# Reading a nanobody interface: a BON domain target, swap by swap

## The two chains and the site

The target is a BON domain-containing protein from Pirellulales, possibly one domain of a longer chain. The binder is a nanobody, numbered straight along the chain shown rather than by an antibody scheme.

Target sequence: MNPSMERTGTISSNRVAEAARARLRNHPHPPIQEISCECDTEGRLVLRGRLPSYYLKQLAQTAVARLPGVEQVLNETEVVRRTV

Starting binder sequence: QVQLQESGGGLVQAGGSLRLSCAASGTSGIILGSGWYRQAPGKERELVASIDNFGEPDYADSVKGRFTISRDNAKNTVYLQMNSLKPEDTAVYYCAVLIPLPGRKGLFKRYWGQGTQVTVSS

The predicted pose of the binder on its target:
Amino acid sequence: MNPSMERTGTISSNRVAEAARARLRNHPHPPIQEISCECDTEGRLVLRGRLPSYYLKQLAQTAVARLPGVEQVLNETEVVRRTV
Amino acid sequence: QVQLQESGGGLVQAGGSLRLSCAASGTSGIILGSGWYRQAPGKERELVASIDNFGEPDYADSVKGRFTISRDNAKNTVYLQMNSLKPEDTAVYYCAVLIPLPGRKGLFKRYWGQGTQVTVSS
């Protein structure tokens, strides 16, 4: 049997990541819509990308952390503030 | 050492009310978010209500207008006021909190309570 075809645990992790991506993609704040989201090998939901404020950084992680299948979040988004 | 103490569950007649409480202890960090989840026998755990560190609540459609989530930051306690209870609200209710972990910047973990039974008789 092909292990990649039978990874039910991988499918479950992929379904959580897909739900999290949907939450981000549909978020009212456009910069959050661009944040990538992956489930790593340790079962953590990892957020990556750039955001213009710490407020949006917190909103992005809160949006995905509410999902019942999310046990750990690693927020690796970078705050890049606009300069005047 | 994070510990969550849930209380307020029990048996109640349909149309009645209950107030759940969840007190968090053993954390030195800021609680970033809190929520109530429920699991009926043979079903998956589902979000009932959550409140973020900005005080913004979110509710499952099935409980909107009947349930209210709130926090007392001084007591590290989150509450769920449940009104107009229906038999389909019968479940084990779990408190959960999201807390930063030391040792890795940006790492947060959700912690779960042991659960409290809510039974709504018709």
């Amino acid at each position: 049997m092909n292990p990649s075809m039978e990874r039910t645990g991988t499918i479950s992790s992929n379904r959580v990541a897909e739900a999290a991506r949907a939450r981000l993609r549909n978020h009212p704040h456009p910069p959050i819509q661009e944040i990538s989201c992956e489930c790593d090998t340790e079962g953590r939901l990892v957020l990556r990308g750039r955001l213009p404020s710490y407020y949006l950084k917190q909103l992005a992680q809160t949006a995905v952390a509410r999902l019942p299948g999310v046990e750990q979040v690693l927020n690796e988004t970078e705050v890049v503030r606009r300069t005047v | 050492q994070v510990q969550l103490q849930e209380s307020g569950g029990g048996l109640v007649q349909a149309g009645g009310s209950l107030r759940l409480s969840c007190a968090a202890s053993g954390t030195s960090g800021i609680i970033l978010g809190s929520g109530w989840y429920r699991q009926a026998p043979g079903k998956e755990r589902e979000l009932v209500a959550s409140i973020d560190n900005f005080g913004e609540p979110d509710y499952a459609d099935s409980v909107k207008g009947r349930f209210t989530i709130s926090r007392d930051n001084a007591k590290n306690t989150v509450y769920l006021q449940m009104n107009s209870l229906k038999p389909e609200d019968t479940a084990v209710y779990y408190c959960a909190v999201l807390i930063p972990l030391p040792g890795r910047k940006g790492l947060f973990k959700r912690y779960w309570g042991q659960g409290t039974q809510v039974t709504v008789s018709s």

Every structure and every outcome here is computed, not measured, so experiments could tell a different story.

The binder sits over a target helix (Tyr55 to Arg66), the loop after it (Leu67 to Val70) and a neighbouring strand (Gln72 to Asn75). In the starting design, CDR2 gathers around target Arg66 while CDR3 runs along the strand. Each variant below is compared with the current lead, which at first is the starting design.

## Arg66 and the Leu74 strand

Q: Does predicted binding survive D58E/L107V intact? Binder Asp58 (CDR2) forms a salt bridge with target Arg66, and binder Leu107 (CDR3) rests against target Leu74.

A: Yes, intact: predicted binding is about level, and the lead is unchanged. Glu58 keeps Arg66 and adds a salt bridge with target Arg23, while Val107 still meets Leu74. Binder Arg104 loses its contacts with target Leu74 and Glu76. Both swaps probably pass because they preserve character, acid for acid and greasy for greasy.

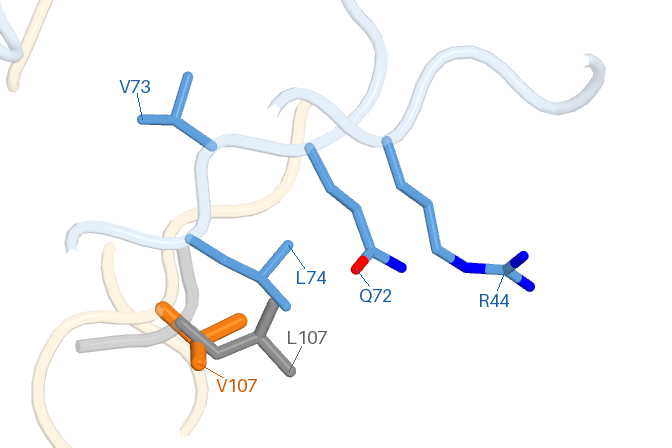
Close-up of L107V, with the old side chain gray, the new one orange, and target residues Arg44, Gln72, Val73 and Leu74 blue. Throughout, dashed lines are the polar contacts of just the one model drawn; the text follows the consensus of the predictions, so the two can differ.

Q: Is it true, as my colleague thinks, that the L32W/F108R variant is predicted to bind more poorly than the current lead? Binder Leu32 (CDR1) grazes target Gln61. Binder Phe108 (CDR3) lies against Gln61 and pairs backbone to backbone with target Val73.

A: Yes, your colleague is right: predicted binding is far worse, and the lead stays. The model settles on no reliable placement for this variant, so its new contacts cannot be read. Two bulky residues, one of them charged, may be hard to fit here, but the pair cannot be split.

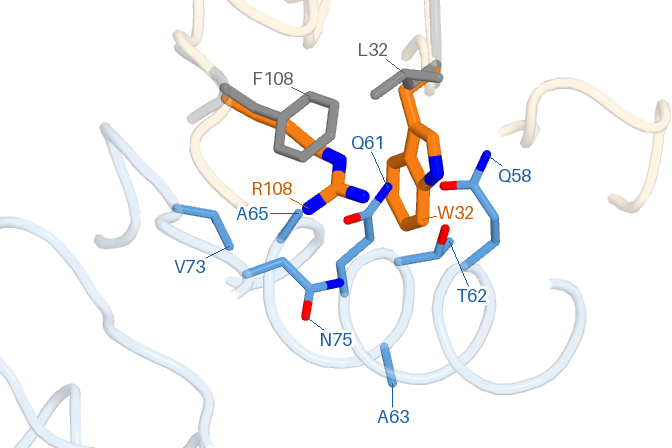
Close-up of L32W and F108R laid onto the earlier design's pose, with target residues Gln58, Gln61, Thr62, Ala63, Ala65, Val73 and Asn75.

Q: For the L32V/L107A variant, what is the direction of any predicted change in binding? Binder Leu32 makes only a light contact with target Gln61, and binder Leu107 covers target Leu74.

A: No directional change: predicted binding is comparable, and the lead stays. Val32 lightly meets target Gln58, Gln61 and Thr62. Ala107 retains only slight contact with Val73 and Leu74, and binder Arg104 loses its salt bridge with target Glu76. Both new residues are still nonpolar, which may be enough at these spots.

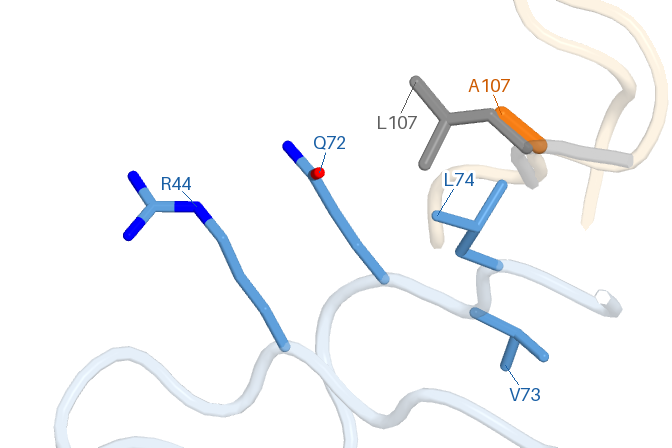
Close-up of L107A, with target residues Arg44, Gln72, Val73 and Leu74.

Q: Does predicted binding survive S50G/D58E intact? Binder Ser50 (CDR2) hydrogen-bonds to target Arg66, and binder Asp58 forms a salt bridge with the same arginine.

A: Yes, and it improves: the variant is predicted to bind better, so Gly50 and Glu58 are carried forward. Glu58 bridges both Arg23 and Arg66, while Gly50 merely brushes Arg66. Binder Tyr37 and Leu47 now lie against Arg66, though binder Asp52 loses its salt bridge there. The longer acid reaching two positive charges is a likely contributor, but the swaps came together.

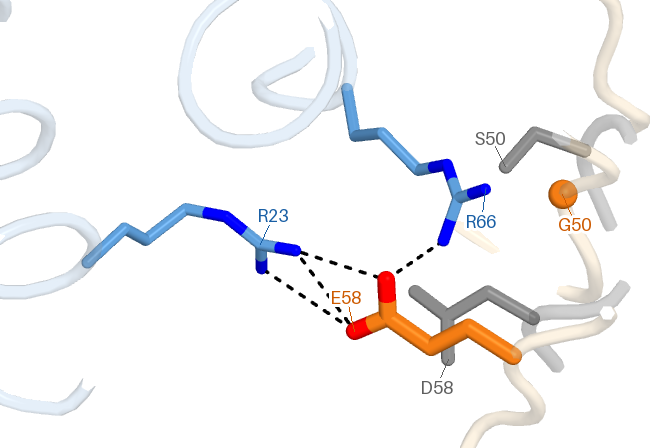
Close-up of S50G and D58E, with target residues Arg23 and Arg66.

## The helix face, from Ala65 to Tyr55

Q: Is it true, as my colleague thinks, that the L98D/L101N variant is predicted to bind more poorly than the current lead? Binder Leu98 (CDR3) lies against target Gln61, and binder Leu101 (CDR3) slightly touches target Gln72.

A: Yes, your colleague is right: predicted binding is far worse, and the lead stays. Asp98 has only a faint contact with target Ala65, and Asn101 has no lasting one. Binder Glu44 also loses its salt bridge with target Arg15. A charge facing nonpolar Ala65 is probably unfavourable, though Asn101 may share the blame.

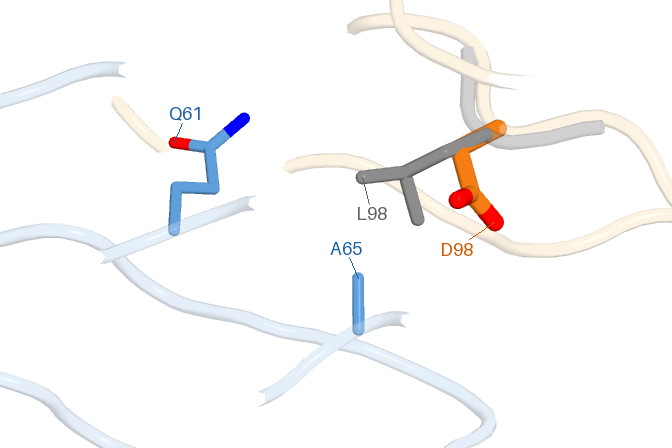
Close-up of L98D, with target residues Gln61 and Ala65.

Q: For the I51N/F54L variant, what is the direction of any predicted change in binding? Binder Ile51 (CDR2) touches target Arg66 lightly. Binder Phe54 (CDR2) covers target Tyr55, Gln58 and Leu59.

A: No directional change: predicted binding is about the same, and the lead stays. Leu54 covers the same three residues, and Asn51 touches Arg66 as lightly as before. Binder Asp52 regains its salt bridge with Arg66, while Glu44 loses Arg15. Leucine is probably greasy enough to stand in for phenylalanine.

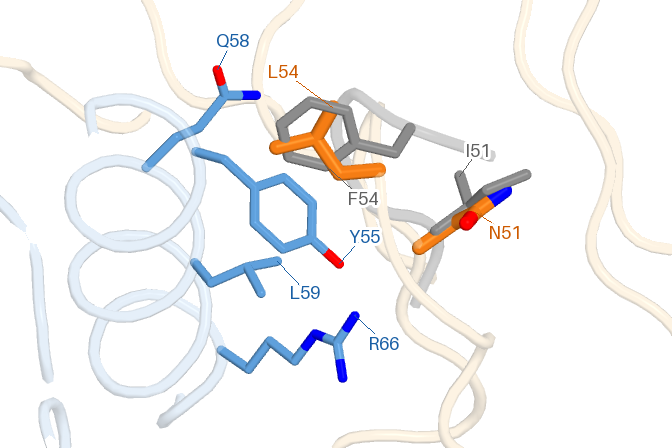
Close-up of I51N and F54L, with target residues Tyr55, Gln58, Leu59 and Arg66.

Q: Does predicted binding survive F54M/L107H intact? Binder Phe54 lies over target Tyr55, Gln58 and Leu59, and binder Leu107 rests against target Arg44 and Leu74.

A: No, it weakens: predicted binding is far worse, and the lead stays. Met54 keeps no lasting contact with the target. His107 still meets Leu74 but not Arg44, and binder Leu98 loses Gln61. Methionine is nonpolar, as leucine is, so the contacts show what was lost without explaining why.

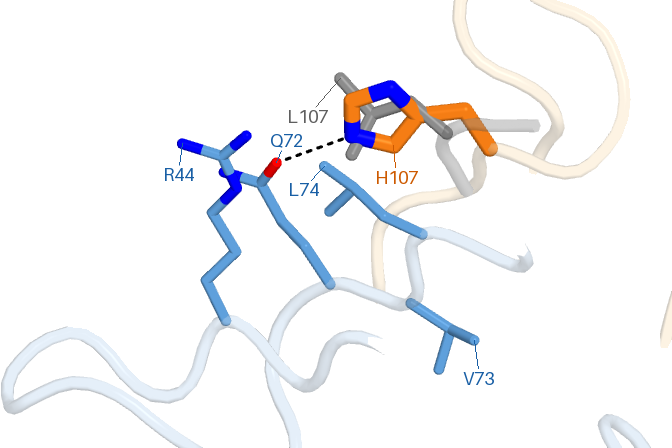
Close-up of L107H, with target residues Arg44, Gln72, Val73 and Leu74.

Q: Is it true, as my colleague thinks, that the D52Q/F54Y variant is predicted to bind more poorly than the current lead? Binder Asp52 (CDR2) lightly touches target Leu59, Thr62 and Arg66, and binder Phe54 covers Tyr55, Gln58 and Leu59.

A: No, predicted binding is comparable, and the lead stays. Gln52 lies against Thr62 and hydrogen-bonds to Arg66. Tyr54 keeps Tyr55 and Gln58 but gives up Leu59. Tyrosine is still a large aromatic, which probably explains why most of that contact survives.

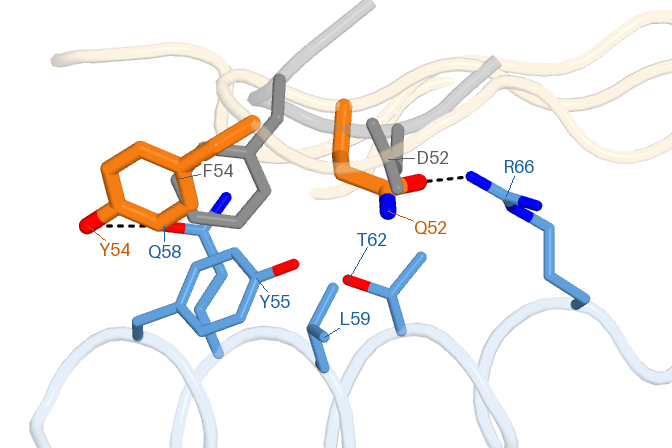
Close-up of D52Q and F54Y, with target residues Tyr55, Gln58, Leu59, Thr62 and Arg66.

Q: For the L32Y/G33L variant, what is the direction of any predicted change in binding? Binder Leu32 grazes target Gln61, and its CDR1 neighbour Gly33 has no lasting contact with the target.

A: Upward: predicted binding improves, and Tyr32 and Leu33 are carried forward. Tyr32 lies against target Gln58, and Leu33 covers Ala65 and Arg66. The likely reason is added side-chain surface where glycine had none to offer, though the two swaps are not separated.

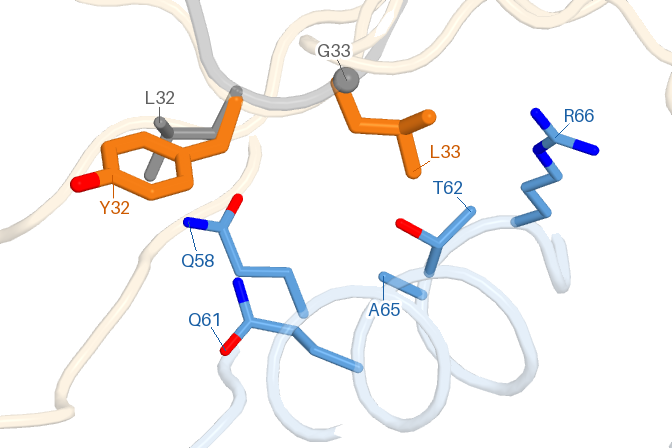
Close-up of L32Y and G33L, with target residues Gln58, Gln61, Thr62, Ala65 and Arg66.

## The strand edge and the loop after the helix

Q: Does predicted binding survive G106R/R110G intact? Binder Gly106 (CDR3) pairs backbone to backbone with target Asn75. The side chain of binder Arg110 (CDR3) hydrogen-bonds to the backbone of target Ala65, Leu67 and Val70, and the residue also pairs with and lies against Glu71.

A: No, it weakens: predicted binding is far worse, and the lead stays. No trustworthy placement emerges, so the new contacts are unknown. Glycine has no side chain to replace arginine's hydrogen bonds, a probable part of the loss, but Arg106 may also contribute.

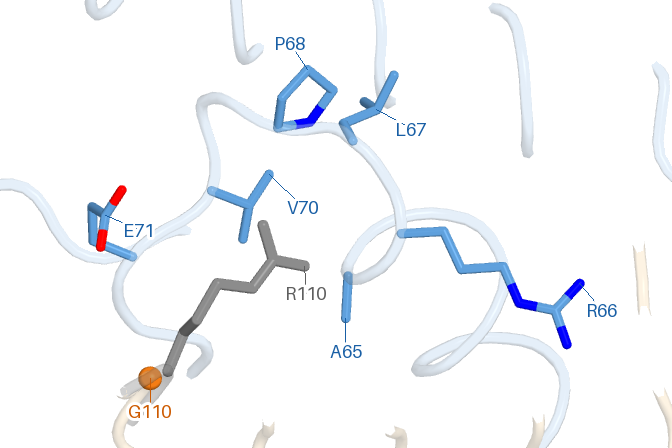
Close-up of R110G laid onto the earlier design's pose, with target residues Ala65, Arg66, Leu67, Pro68, Val70 and Glu71.

Q: Is it true, as my colleague thinks, that the P57L/G106N variant is predicted to bind more poorly than the current lead? Binder Pro57 (CDR2) slightly touches target Arg66, and binder Gly106 pairs with the backbone of target Asn75.

A: No, predicted binding is comparable, and the lead stays. Asn106 keeps the backbone pairing and adds a side-chain hydrogen bond to the backbone of Asn75. Leu57 touches Arg66 as slightly as proline did. Binder Arg104 loses its salt bridge with target Glu76, which may offset the gain.

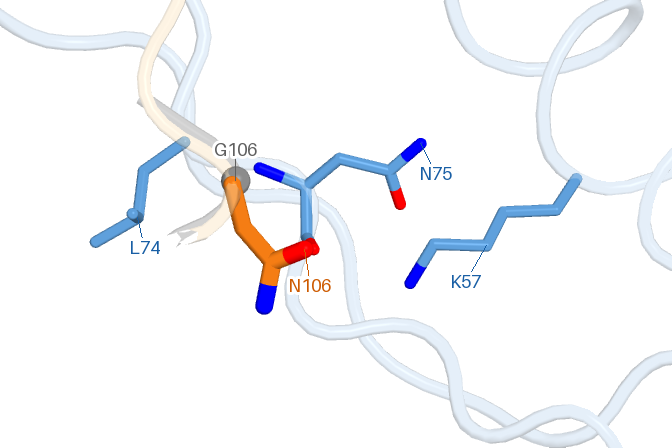
Close-up of G106N, with target residues Lys57, Leu74 and Asn75.

Q: For the G50W/G106V variant, what is the direction of any predicted change in binding? Binder Gly50 only brushes target Arg66, and binder Gly106 pairs with the backbone of target Asn75.

A: Downward: predicted binding deteriorates by a large margin, and the lead stays. Trp50 lies against Thr62 and Arg66, and Val106 keeps its pairing. However, binder Glu56 loses its backbone hydrogen bond to Arg66, and binder Arg104 loses Leu74 and Glu76. Tryptophan's bulk may displace its neighbours, but the pair leaves this open.

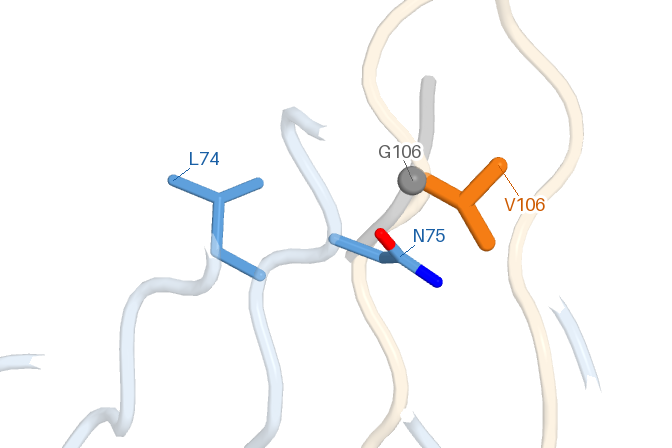
Close-up of G106V, with target residues Leu74 and Asn75.

Q: Does predicted binding survive L33V/R110E intact? Binder Leu33 covers target Ala65 and Arg66. Binder Arg110 hydrogen-bonds to the backbone of Ala65, Leu67 and Val70, and pairs with Glu71.

A: No, it weakens: predicted binding is far worse, and the lead stays. The model gives no dependable placement, so new contacts cannot be described. Glu110 would put a negative charge near target Glu71, a likely source of repulsion, although Val33 came with it.

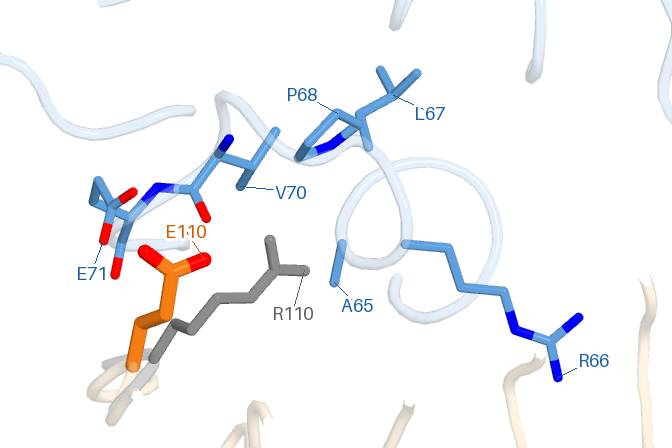
Close-up of R110E laid onto the earlier design's pose, with target residues Ala65, Arg66, Leu67, Pro68, Val70 and Glu71.

## CDR3 on the strand, CDR2 on the helix

Q: Is it true, as my colleague thinks, that the R104P/F108D variant is predicted to bind more poorly than the current lead? Binder Arg104 (CDR3) lies against target Leu74 and forms a salt bridge with Glu76, despite the like charge of nearby Arg44. Binder Phe108 meets Gln61 and pairs with Val73.

A: Yes, your colleague is right: predicted binding is worse, and the lead stays. Pro104 makes no lasting contact. Asp108 hydrogen-bonds to Gln61 and keeps the Val73 pairing. Proline cannot replace arginine's charge, so the lost salt bridge is a plausible cause, but not an isolated one.

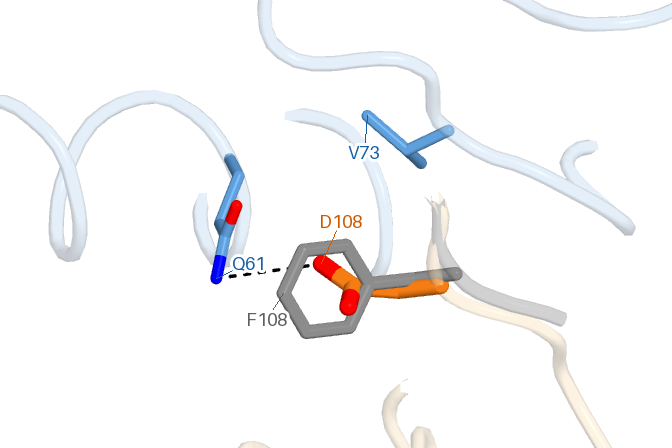
Close-up of F108D, with target residues Gln61 and Val73.

Q: For the G50S/F108A variant, what is the direction of any predicted change in binding? Binder Gly50 brushes target Arg66, while binder Phe108 lies against Gln61 and pairs with the backbone of Val73.

A: Upward: predicted binding improves, and Ser50 and Ala108 are carried forward. Ser50 hydrogen-bonds to Arg66 through both backbone and side chain. Ala108 gives up Gln61 but keeps the Val73 pairing. Binder Asp52 regains its Arg66 salt bridge, and Leu98 adds Ala65. The new polar contacts at Arg66 probably help, but the share owed to each swap is unknown.

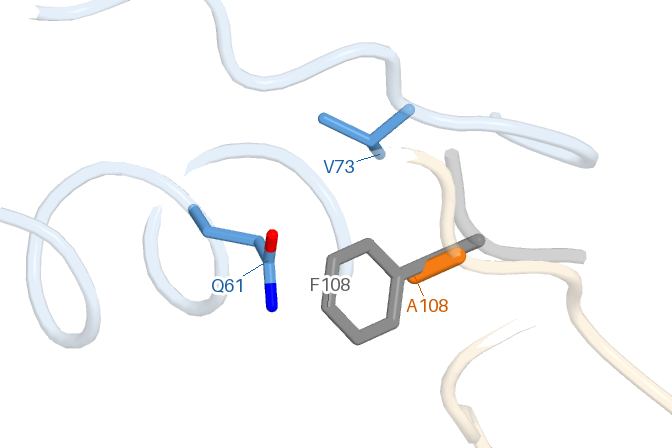
Close-up of F108A, with target residues Gln61 and Val73.

Q: Does predicted binding survive I30T/E56N intact? Binder Ile30 (CDR1) lightly touches target Gln58, and the backbone of binder Glu56 (CDR2) hydrogen-bonds to Arg66.

A: Yes, intact: predicted binding is about the same, and the lead stays. Thr30 has no lasting contact, while Asn56 keeps the backbone hydrogen bond. Since that bond does not use the side chain, the swap probably costs little.

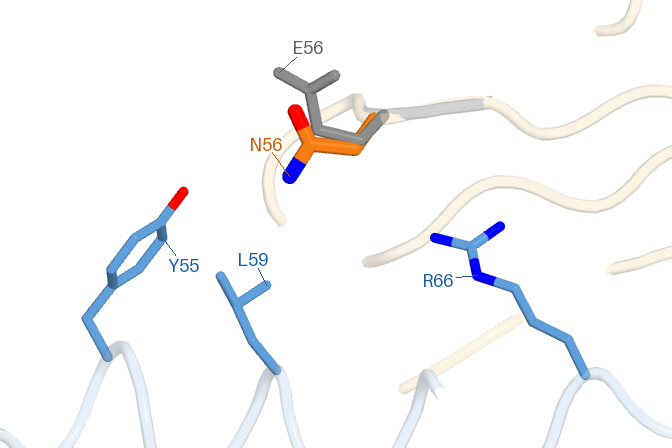
Close-up of E56N, with target residues Tyr55, Leu59 and Arg66.

Q: Is it true, as my colleague thinks, that the L98I/R110Y variant is predicted to bind more poorly than the current lead? Binder Leu98 lies against target Gln61 and Ala65. Binder Arg110 hydrogen-bonds to the backbone of Ala65, Leu67 and Val70, and pairs with Glu71.

A: Yes, your colleague is right: predicted binding is far worse, and the lead stays. Tyr110 keeps the Glu71 pairing and the hydrogen bond to Ala65, but loses those to Leu67 and Val70. Ile98 only skims Ala65. Tyrosine has less hydrogen-bonding capacity than arginine, a likely factor alongside the weaker contact at 98.

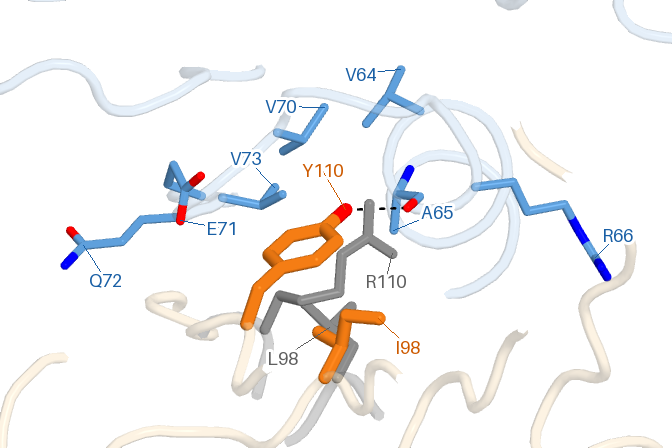
Close-up of L98I and R110Y, with target residues Val64, Ala65, Arg66, Val70, Glu71, Gln72 and Val73.

Q: For the D52S/G106N variant, what is the direction of any predicted change in binding? Binder Asp52 lies against target Thr62 and forms a salt bridge with Arg66, and binder Gly106 pairs with Asn75.

A: No directional change: predicted binding is comparable, and the lead stays. Ser52 touches Thr62 and Arg66 only lightly. Asn106 again adds a side-chain hydrogen bond to the backbone of Asn75, and binder Arg104 again loses Glu76. Gains and losses may roughly cancel.

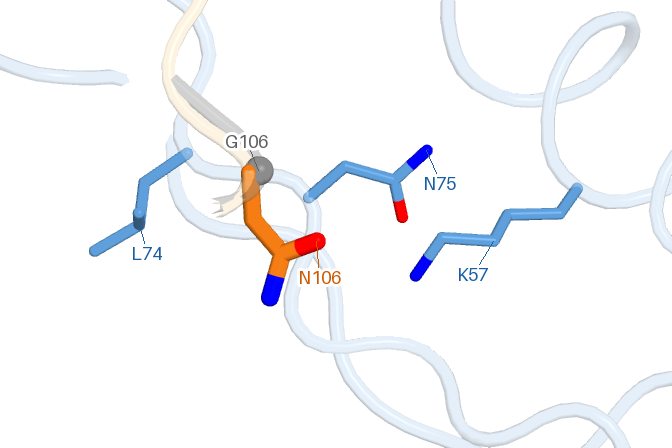
Close-up of G106N, with target residues Lys57, Leu74 and Asn75.

Q: Does predicted binding survive F54Q/L107V intact? Binder Phe54 covers target Tyr55, Gln58 and Leu59, and binder Leu107 rests against Leu74.

A: Yes, intact: predicted binding is about the same, and the lead stays. Gln54 keeps only Tyr55, while Val107 meets Gln72 and Leu74. Binder Arg104 loses Leu74. Val107 remains nonpolar, which suits Leu74, but the contacts do not explain why the loss at 54 costs so little.

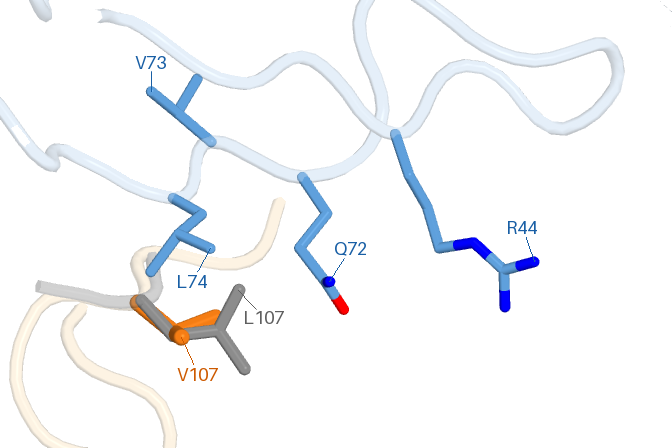
Close-up of L107V, with target residues Arg44, Gln72, Val73 and Leu74.

## The final design

The overall best is the lead set by G50S/F108A. It differs from the start by L32Y, G33L, D58E and F108A, with Ser50 back to its original identity. Its predicted binding is far better than the starting design's.

Final binder sequence: QVQLQESGGGLVQAGGSLRLSCAASGTSGIIYLSGWYRQAPGKERELVASIDNFGEPEYADSVKGRFTISRDNAKNTVYLQMNSLKPEDTAVYYCAVLIPLPGRKGLAKRYWGQGTQVTVSS

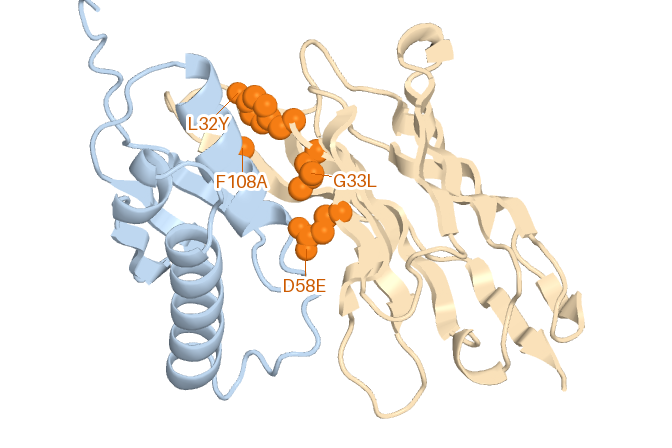
The whole final complex, with the target pale blue, the binder pale orange, and the side chains that differ from the start shown as orange spheres.

## What this target wants from a binder

The predictions favor surrounding target Arg66 with acidic and small polar groups. Glu58 reaches both Arg66 and Arg23, and Ser50 adds hydrogen bonds. Gly50 also appears in an improved variant, so serine is not strictly required, but Trp50 is a risk. Position 52 tolerates Gln or Ser in place of Asp.

On the helix, they favor Tyr32 and Leu33 in CDR1, and leucine at 98 against Gln61 and Ala65. Both replacements at 98, Asp and Ile, belong to far weaker variants, each with a partner swap. Position 54 accepts Leu, Tyr or Gln; Met54 appears only in a poor pair with His107.

Along the strand and loop, Arg110 looks like the anchor to keep. Gly, Glu and Tyr there all accompany large predicted losses, though never alone. Position 107 accepts small nonpolar residues, and 106 accepts Asn. At 108, alanine suffices while the backbone pairing with Val73 remains; Arg and Asp there appear only in weaker pairs. Arg104 is worth keeping for Glu76, with proline a doubtful substitute, although several comparable variants lose that salt bridge.

Above all, the predictions advise against placing acid near Glu71, charge against Ala65, or unneeded bulk beside Arg66. Because the swaps came in pairs, these remain leads to test one at a time.